# Mutating a minibinder against TnpV

The target is the TnpV protein from Pseudonocardia.

Target sequence: MNRYGRQAMQHWQTYLPNRYAQITNPQQHFTTLGNEVQDEIETLAADRANQEGPAGTYLDQVGRLNRIQAQAEEQVLAERVLLPPEADDPTPAEPHR

Starting binder sequence: SLKDEIRRFYEENTREAIRKKGGGAGAGATEADLSPEDQELLALIRREYDSVILAEEPNLDAEEDAMWKLKQDFSIILNA

Here is the predicted structure of the unmutated complex.
Amino acid sequence: MNRYGRQAMQHWQTYLPNRYAQITNPQQHFTTLGNEVQDEIETLAADRANQEGPAGTYLDQVGRLNRIQAQAEEQVLAERVLLPPEADDPTPAEPHR
Amino acid sequence: SLKDEIRRFYEENTREAIRKKGGGAGAGATEADLSPEDQELLALIRREYDSVILAEEPNLDAEEDAMWKLKQDFSIILNA
């Protein structure tokens, strides 16, 4: 399990405990999710790096790629991992209008 | 271990960067044969490497992040 899977598992245990409890095999579930998240970050970062083109100096390139990586990571984690907390009451909220 | 993989990756890519960027010196190249900009980038990479390898406590998250950064930073010098 990679760091994204570990982070997701901890987030769900803390903030999504009812959804966590419904997972049949948490180790496998978060291993798969972590690998998917890593692949999505790598793909998004590569696409953005290609769209922006190279920066000037090597150190400018390091800074550019670090920024692109951090932004891709933040976006994918927000979408796939850092889901909104469940209500404090363990009873599921009813889907009423 | 992941530290062993990081050490091997760092050593291999440092040697390759010096070989490729060391002008006409080829296999006999040393870091001193590199341009100042290449030397500066390798110094940055070494600092990142040392921060993970010399850490007193194991930190798997930091090791994974460092491996990713090393791959990115070496790609800059090797693809320039």

Every structure and every effect on binding reported here comes from computation, not experiment.

## Trial 1: S51A+W68S

Computationally, the binder carrying S51A+W68S binds far more favorably than the starting design. Binder position 51, on helix 2, makes no lasting contact before or after. On helix 3, Trp68 lies against target Tyr4, Ile41, Glu42 and Gln69, and serine gives all of this up. The indole may fit poorly in that placement, but the contacts do not explain the gain. This variant becomes the template.

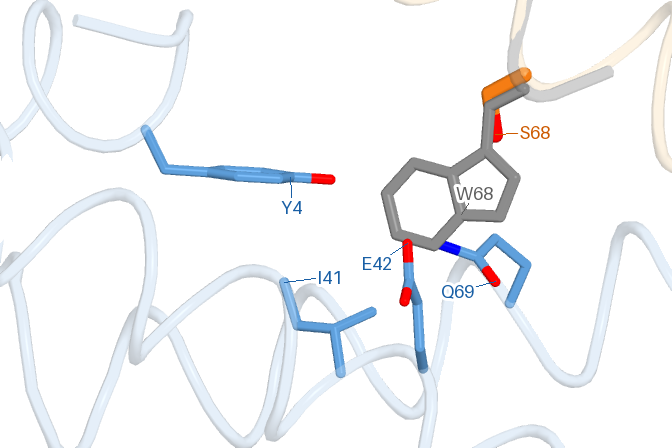
W68S beside target Tyr4, Ile41, Glu42 and Gln69, with the old side chain gray, the new one orange and target residues blue. In every panel, a dashed line is a polar contact in that particular model; the text counts only contacts that most of the models share.

## Trial 2: E64W+D65Y

Under E64W+D65Y, predicted affinity moves sharply downward. In the template, binder Glu64 forms a salt bridge with target Arg6 and hydrogen-bonds to the backbone of target Arg3, whose charge pairs with binder Asp65. The variant cannot be placed reliably, plausibly because neutral aromatics cannot replace those charge pairs.

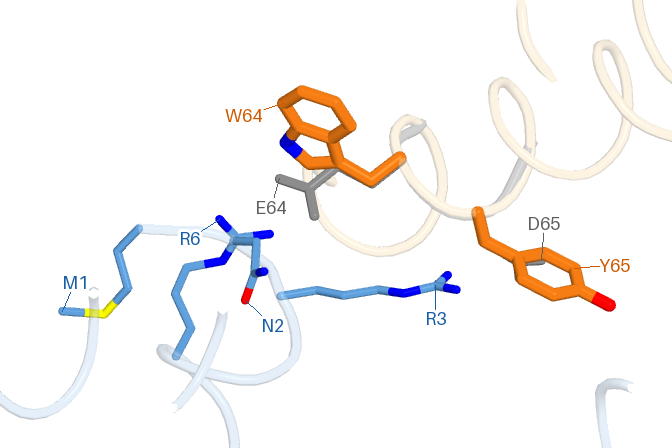
E64W+D65Y overlaid on the template's pose, near target Asn2, Arg3 and Arg6.

## Trial 3: D38M+L41V

Flag on D38M+L41V: a large predicted affinity loss. Binder Met38 touches target Tyr58 but lacks the aspartate's hydrogen bond to it. Binder Val41 still meets that ring and adds target Leu59, while binder Leu44 and Ile76 lose target Val62 and Tyr58, respectively. The hydrophobic patch may be less snugly covered.

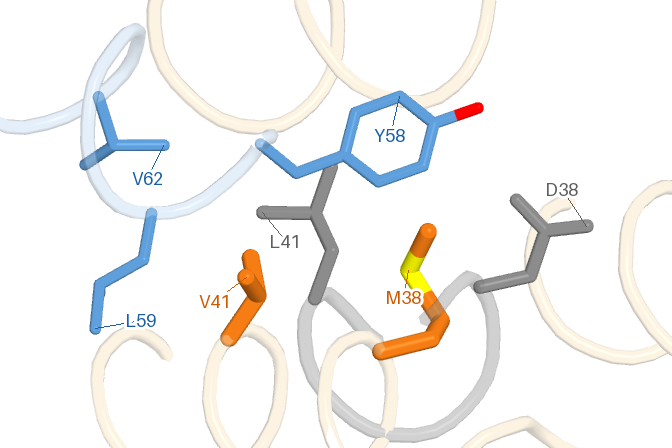
D38M+L41V with target Tyr58, Leu59 and Val62.

## Trial 4: L41F+I76R

Computationally, L41F+I76R binds far less favorably than the template, and its position on the target is uncertain. Binder Leu41 normally rests on target Tyr58, and binder Ile76 nestles among target Tyr58, Gln61, Val62 and Leu65. Burying a charge on this largely nonpolar surface is probably costly, though the phenylalanine may contribute.

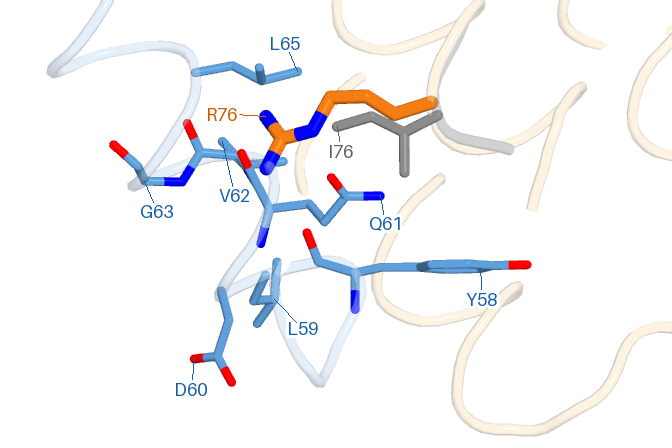
I76R overlaid on the template's pose, near target Tyr58, Gln61, Val62 and Leu65.

## Trial 5: S68W+D73Y

Under S68W+D73Y, predicted affinity moves upward. Binder Tyr73 keeps the aspartate's contact with target Val62 and adds a hydrogen bond to target Asn66, while binder Gln72 releases target Leu65 and Asn66. A ring likely suits the valine better than a carboxylate does. The binder's restored Trp68 now lies against target Asn66 and Gln69, away from target Tyr4, Ile41 and Glu42, so its value may depend on placement. Both mutations join S51A in the template.

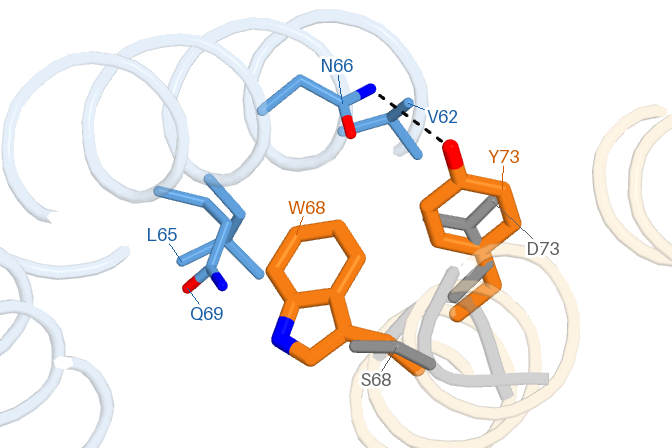
S68W+D73Y with target Val62, Leu65, Asn66 and Gln69.

## Trial 6: L41Y+E64Q

Flag on L41Y+E64Q: a predicted affinity loss. Binder Tyr41 reaches target Val62 as well as Tyr58, but binder Glu40 and Leu44 lose their packing. Binder Gln64 leaves target Asn2, Arg3 and Arg6 for Gln38. Both the missing charge and crowding along helix 2 could be responsible.

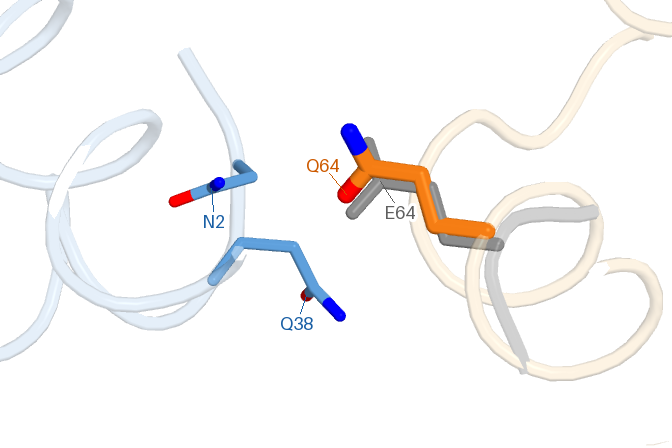
E64Q near target Asn2 and Gln38, with the template overlaid on the new pose.

## Trial 7: L60H+I77T

Computationally, the binder carrying L60H+I77T compares very unfavorably with the template. Binder Thr77 gains closer contact with target Tyr58, but binder His60 drops the leucine's contact with target Arg6. Hydrogen bonds from binder Asp38 and Glu64 also disappear. Leucine against the arginine's aliphatic stem may help steady the nearby polar network.

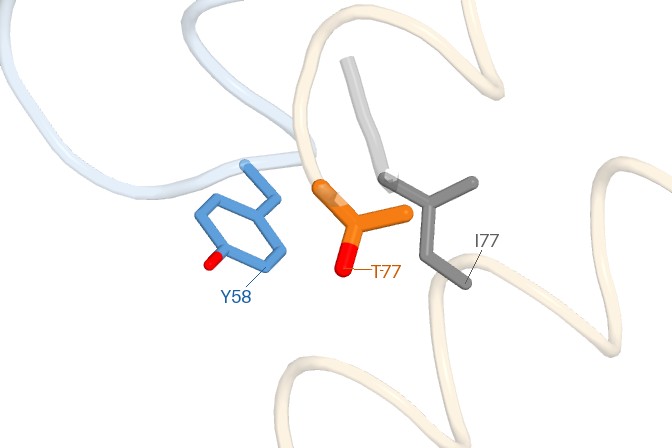
I77T beside target Tyr58.

## Trial 8: K21I+Q72Y

Under K21I+Q72Y, modelled affinity falls steeply, and no dependable binding arrangement emerges. In the template, binder Lys21 only grazes target Tyr58, as binder Gln72 does target Leu65. Such marginal contacts do not explain the loss.

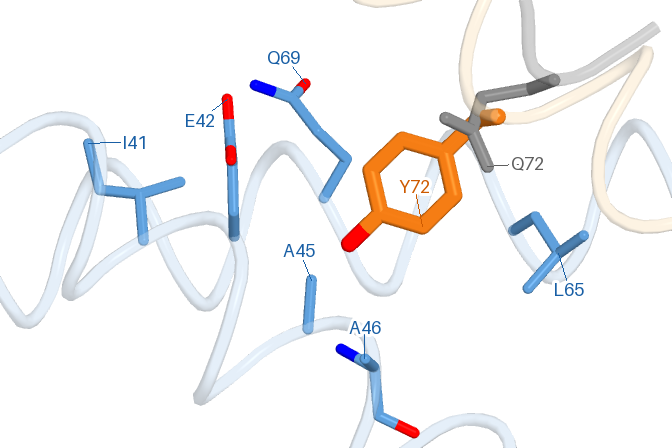
Q72Y with target Ile41, Glu42, Leu65 and Gln69.

## Trial 9: L41G+I76L

Flag on L41G+I76L: little predicted change in affinity. Binder Gly41 nearly lets go of target Tyr58, while binder Leu76 preserves the isoleucine's contacts. That tyrosine loses binder Asp38 and Ala80 but gains binder Ile77 and a backbone hydrogen bond from binder Tyr73, which may compensate. The template is unchanged.

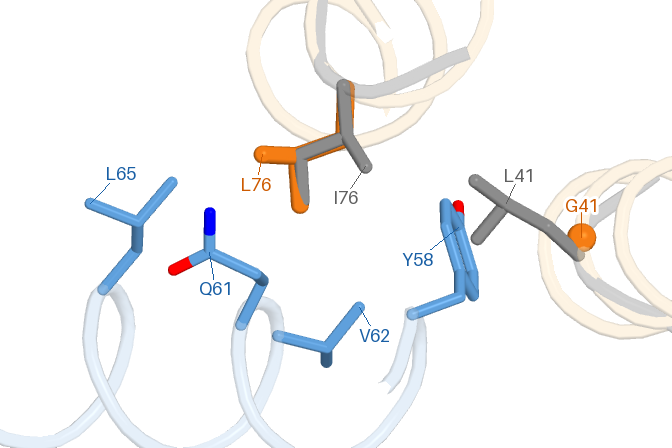
L41G+I76L with target Tyr58, Gln61, Val62 and Leu65.

## Trial 10: E37W+W68S

Computationally, E37W+W68S binds much less favorably than the template, with no trustworthy placement. Binder Glu37 normally leans on target Tyr58 and hydrogen-bonds to its backbone, an acceptor role that an indole cannot fill. Serine also removes the binder ring covering target Asn66 and Gln69. Since trial 1 tolerates Ser68, E37W is the likelier cause, although the background differs.

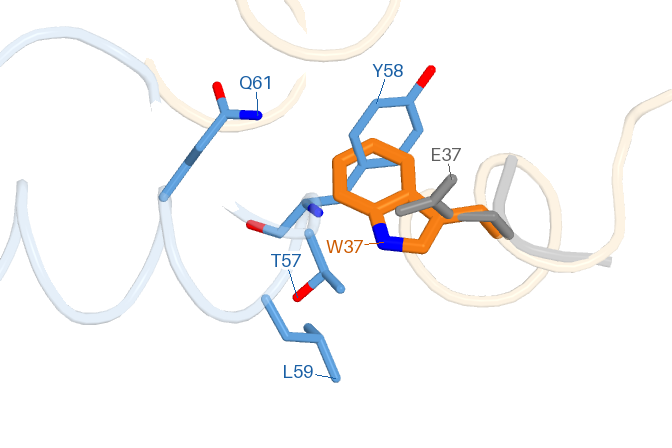
E37W overlaid on the template's pose, near target Thr57, Tyr58 and Leu59.

## Trial 11: D65E+Y73N

Under D65E+Y73N, predicted affinity moves downward. Binder Glu65 keeps its charge yet loses the salt bridge to target Arg3, suggesting that length matters. Binder Asn73 still touches target Val62, but neither it nor binder Trp68 engages target Asn66. Binder Gln72 takes over the hydrogen bond there, apparently without making up the difference.

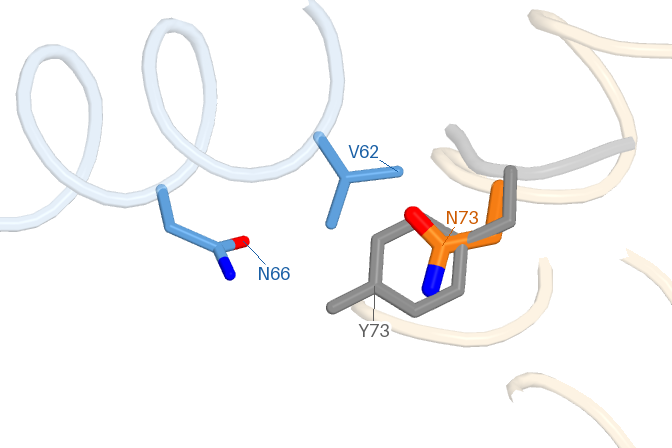
Y73N with target Val62 and Asn66.

## Trial 12: D38H+Y73N

Flag on D38H+Y73N: a large predicted affinity loss. The mutations replace the binder side chains that hydrogen-bond to target Tyr58 and Asn66, and the modelled complex becomes unreliable. The drop exceeds that of trial 11, which shares Y73N, hinting that histidine fits poorly at binder position 38.

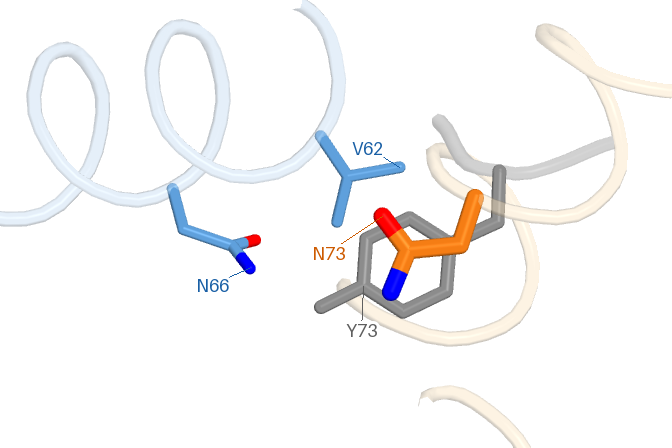
Y73N beside target Val62 and Asn66.

## Trial 13: L44F+W68K

Computationally, L44F+W68K binds less favorably than the template. Binder Phe44 keeps target Val62 and adds Leu59. Binder Lys68 retains target Gln69 and hydrogen-bonds to target Tyr4, but leaves Asn66 and brings a positive charge near target Arg3. Repulsion may outweigh the added contacts.

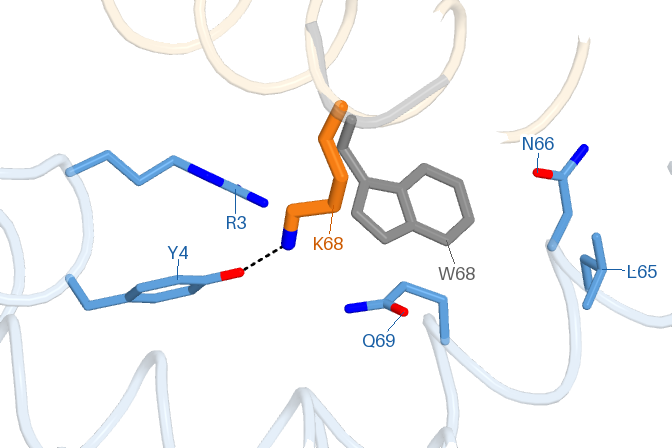
W68K with target Arg3, Tyr4, Asn66 and Gln69.

## Trial 14: E37G+I76F

Under E37G+I76F, expected affinity drops sharply, and the binding geometry is unresolved. Glycine removes the binder carboxylate that holds the backbone of target Tyr58. Phenylalanine may also be too bulky for the space between target Tyr58, Gln61, Val62 and Leu65, which accommodates isoleucine or leucine.

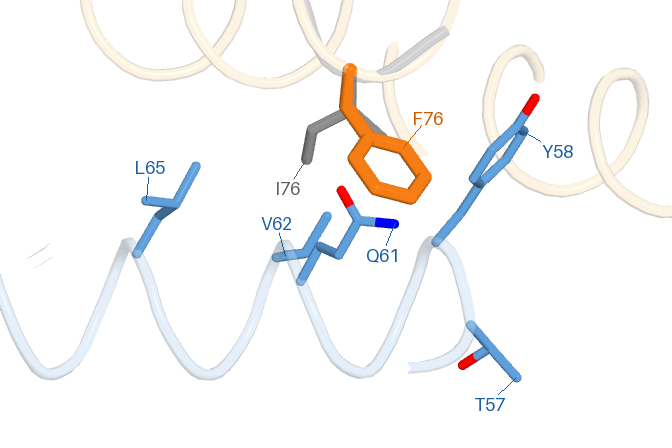
I76F overlaid on the template's pose, among target Tyr58, Gln61, Val62 and Leu65.

## Trial 15: L41A+W68R

Flag on L41A+W68R: a large computed affinity loss. Binder Ala41 still meets target Tyr58, but binder Asp38 and Ala80 lose their hold on it. Binder Arg68 keeps target Gln69 without Asn66, and binder Asp65 ends up near the like-charged target Glu73. Looser packing and poorer electrostatics may both contribute.

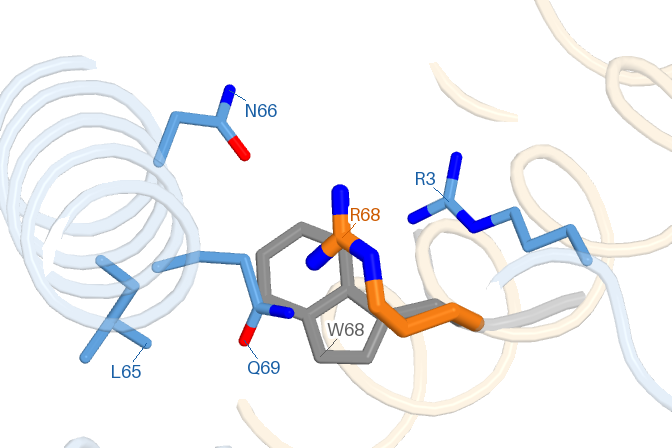
W68R with target Arg3, Leu65, Asn66 and Gln69.

## Trial 16: G22A+L54N

Computationally, G22A+L54N binds comparably to the template. Binder positions 22, in a loop, and 54, on helix 2, make no persistent target contact before or after, consistent with this result. Neither mutation is kept.

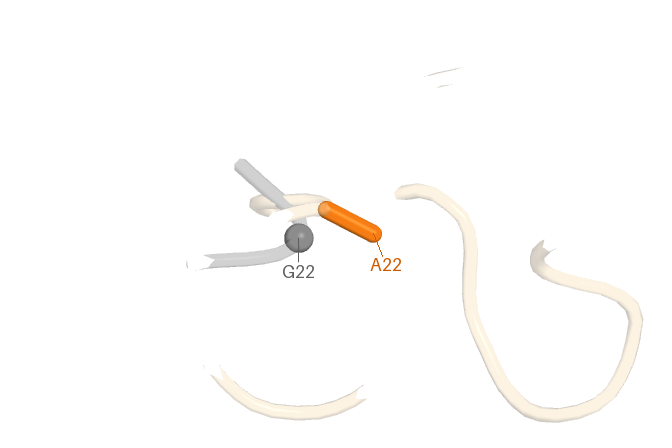
G22A, with no target residue close enough to draw.

## Trial 17: L60M+W68H

Under L60M+W68H, predicted affinity declines. Binder Met60 preserves the leucine's contact with target Arg6. Binder His68 touches and hydrogen-bonds to target Gln69 but no longer covers Asn66, suggesting that the broader indole is worth more here than the added polar bond.

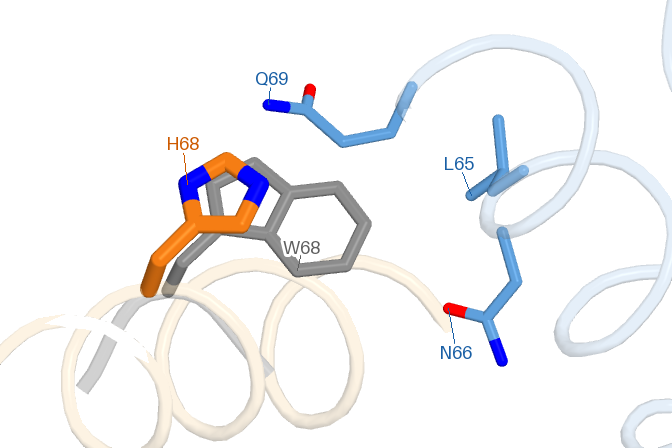
W68H with target Leu65, Asn66 and Gln69.

## The best design

The best design comes from trial 5 and is predicted to bind far better than the start. Its net mutations are S51A+D73Y, since Trp68 is removed and then restored.

Final binder sequence: SLKDEIRRFYEENTREAIRKKGGGAGAGATEADLSPEDQELLALIRREYDAVILAEEPNLDAEEDAMWKLKQYFSIILNA

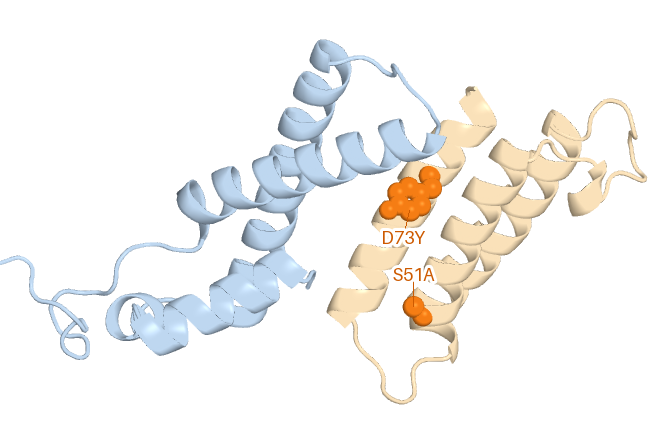
The final complex, with the target pale blue, the binder pale orange and the S51A+D73Y side chains as orange spheres.

## What this target wants

Because all mutations come in pairs, preferences at single positions are inferences.

Around target Tyr58, Leu59, Val62 and Leu65, the predictions favor aliphatic packing from binder Leu41, Leu44 and Ile76, with binder Glu37 and Asp38 hydrogen-bonding to that tyrosine. L41G+I76L is tolerated, whereas variants with arginine or phenylalanine at binder position 76 fare much worse.

At target Arg3 and Arg6, they favor an acidic cluster of binder Asp61, Glu64 and Asp65, flanked by nonpolar Leu60. Near target Asn66 and Gln69, they favor large aromatics, with binder Trp68 accompanied by the hydrogen-bonding Tyr73.

The predictions argue against replacing binder Glu37 or Asp38, neutralizing the acidic cluster, or placing a positive charge at binder position 68.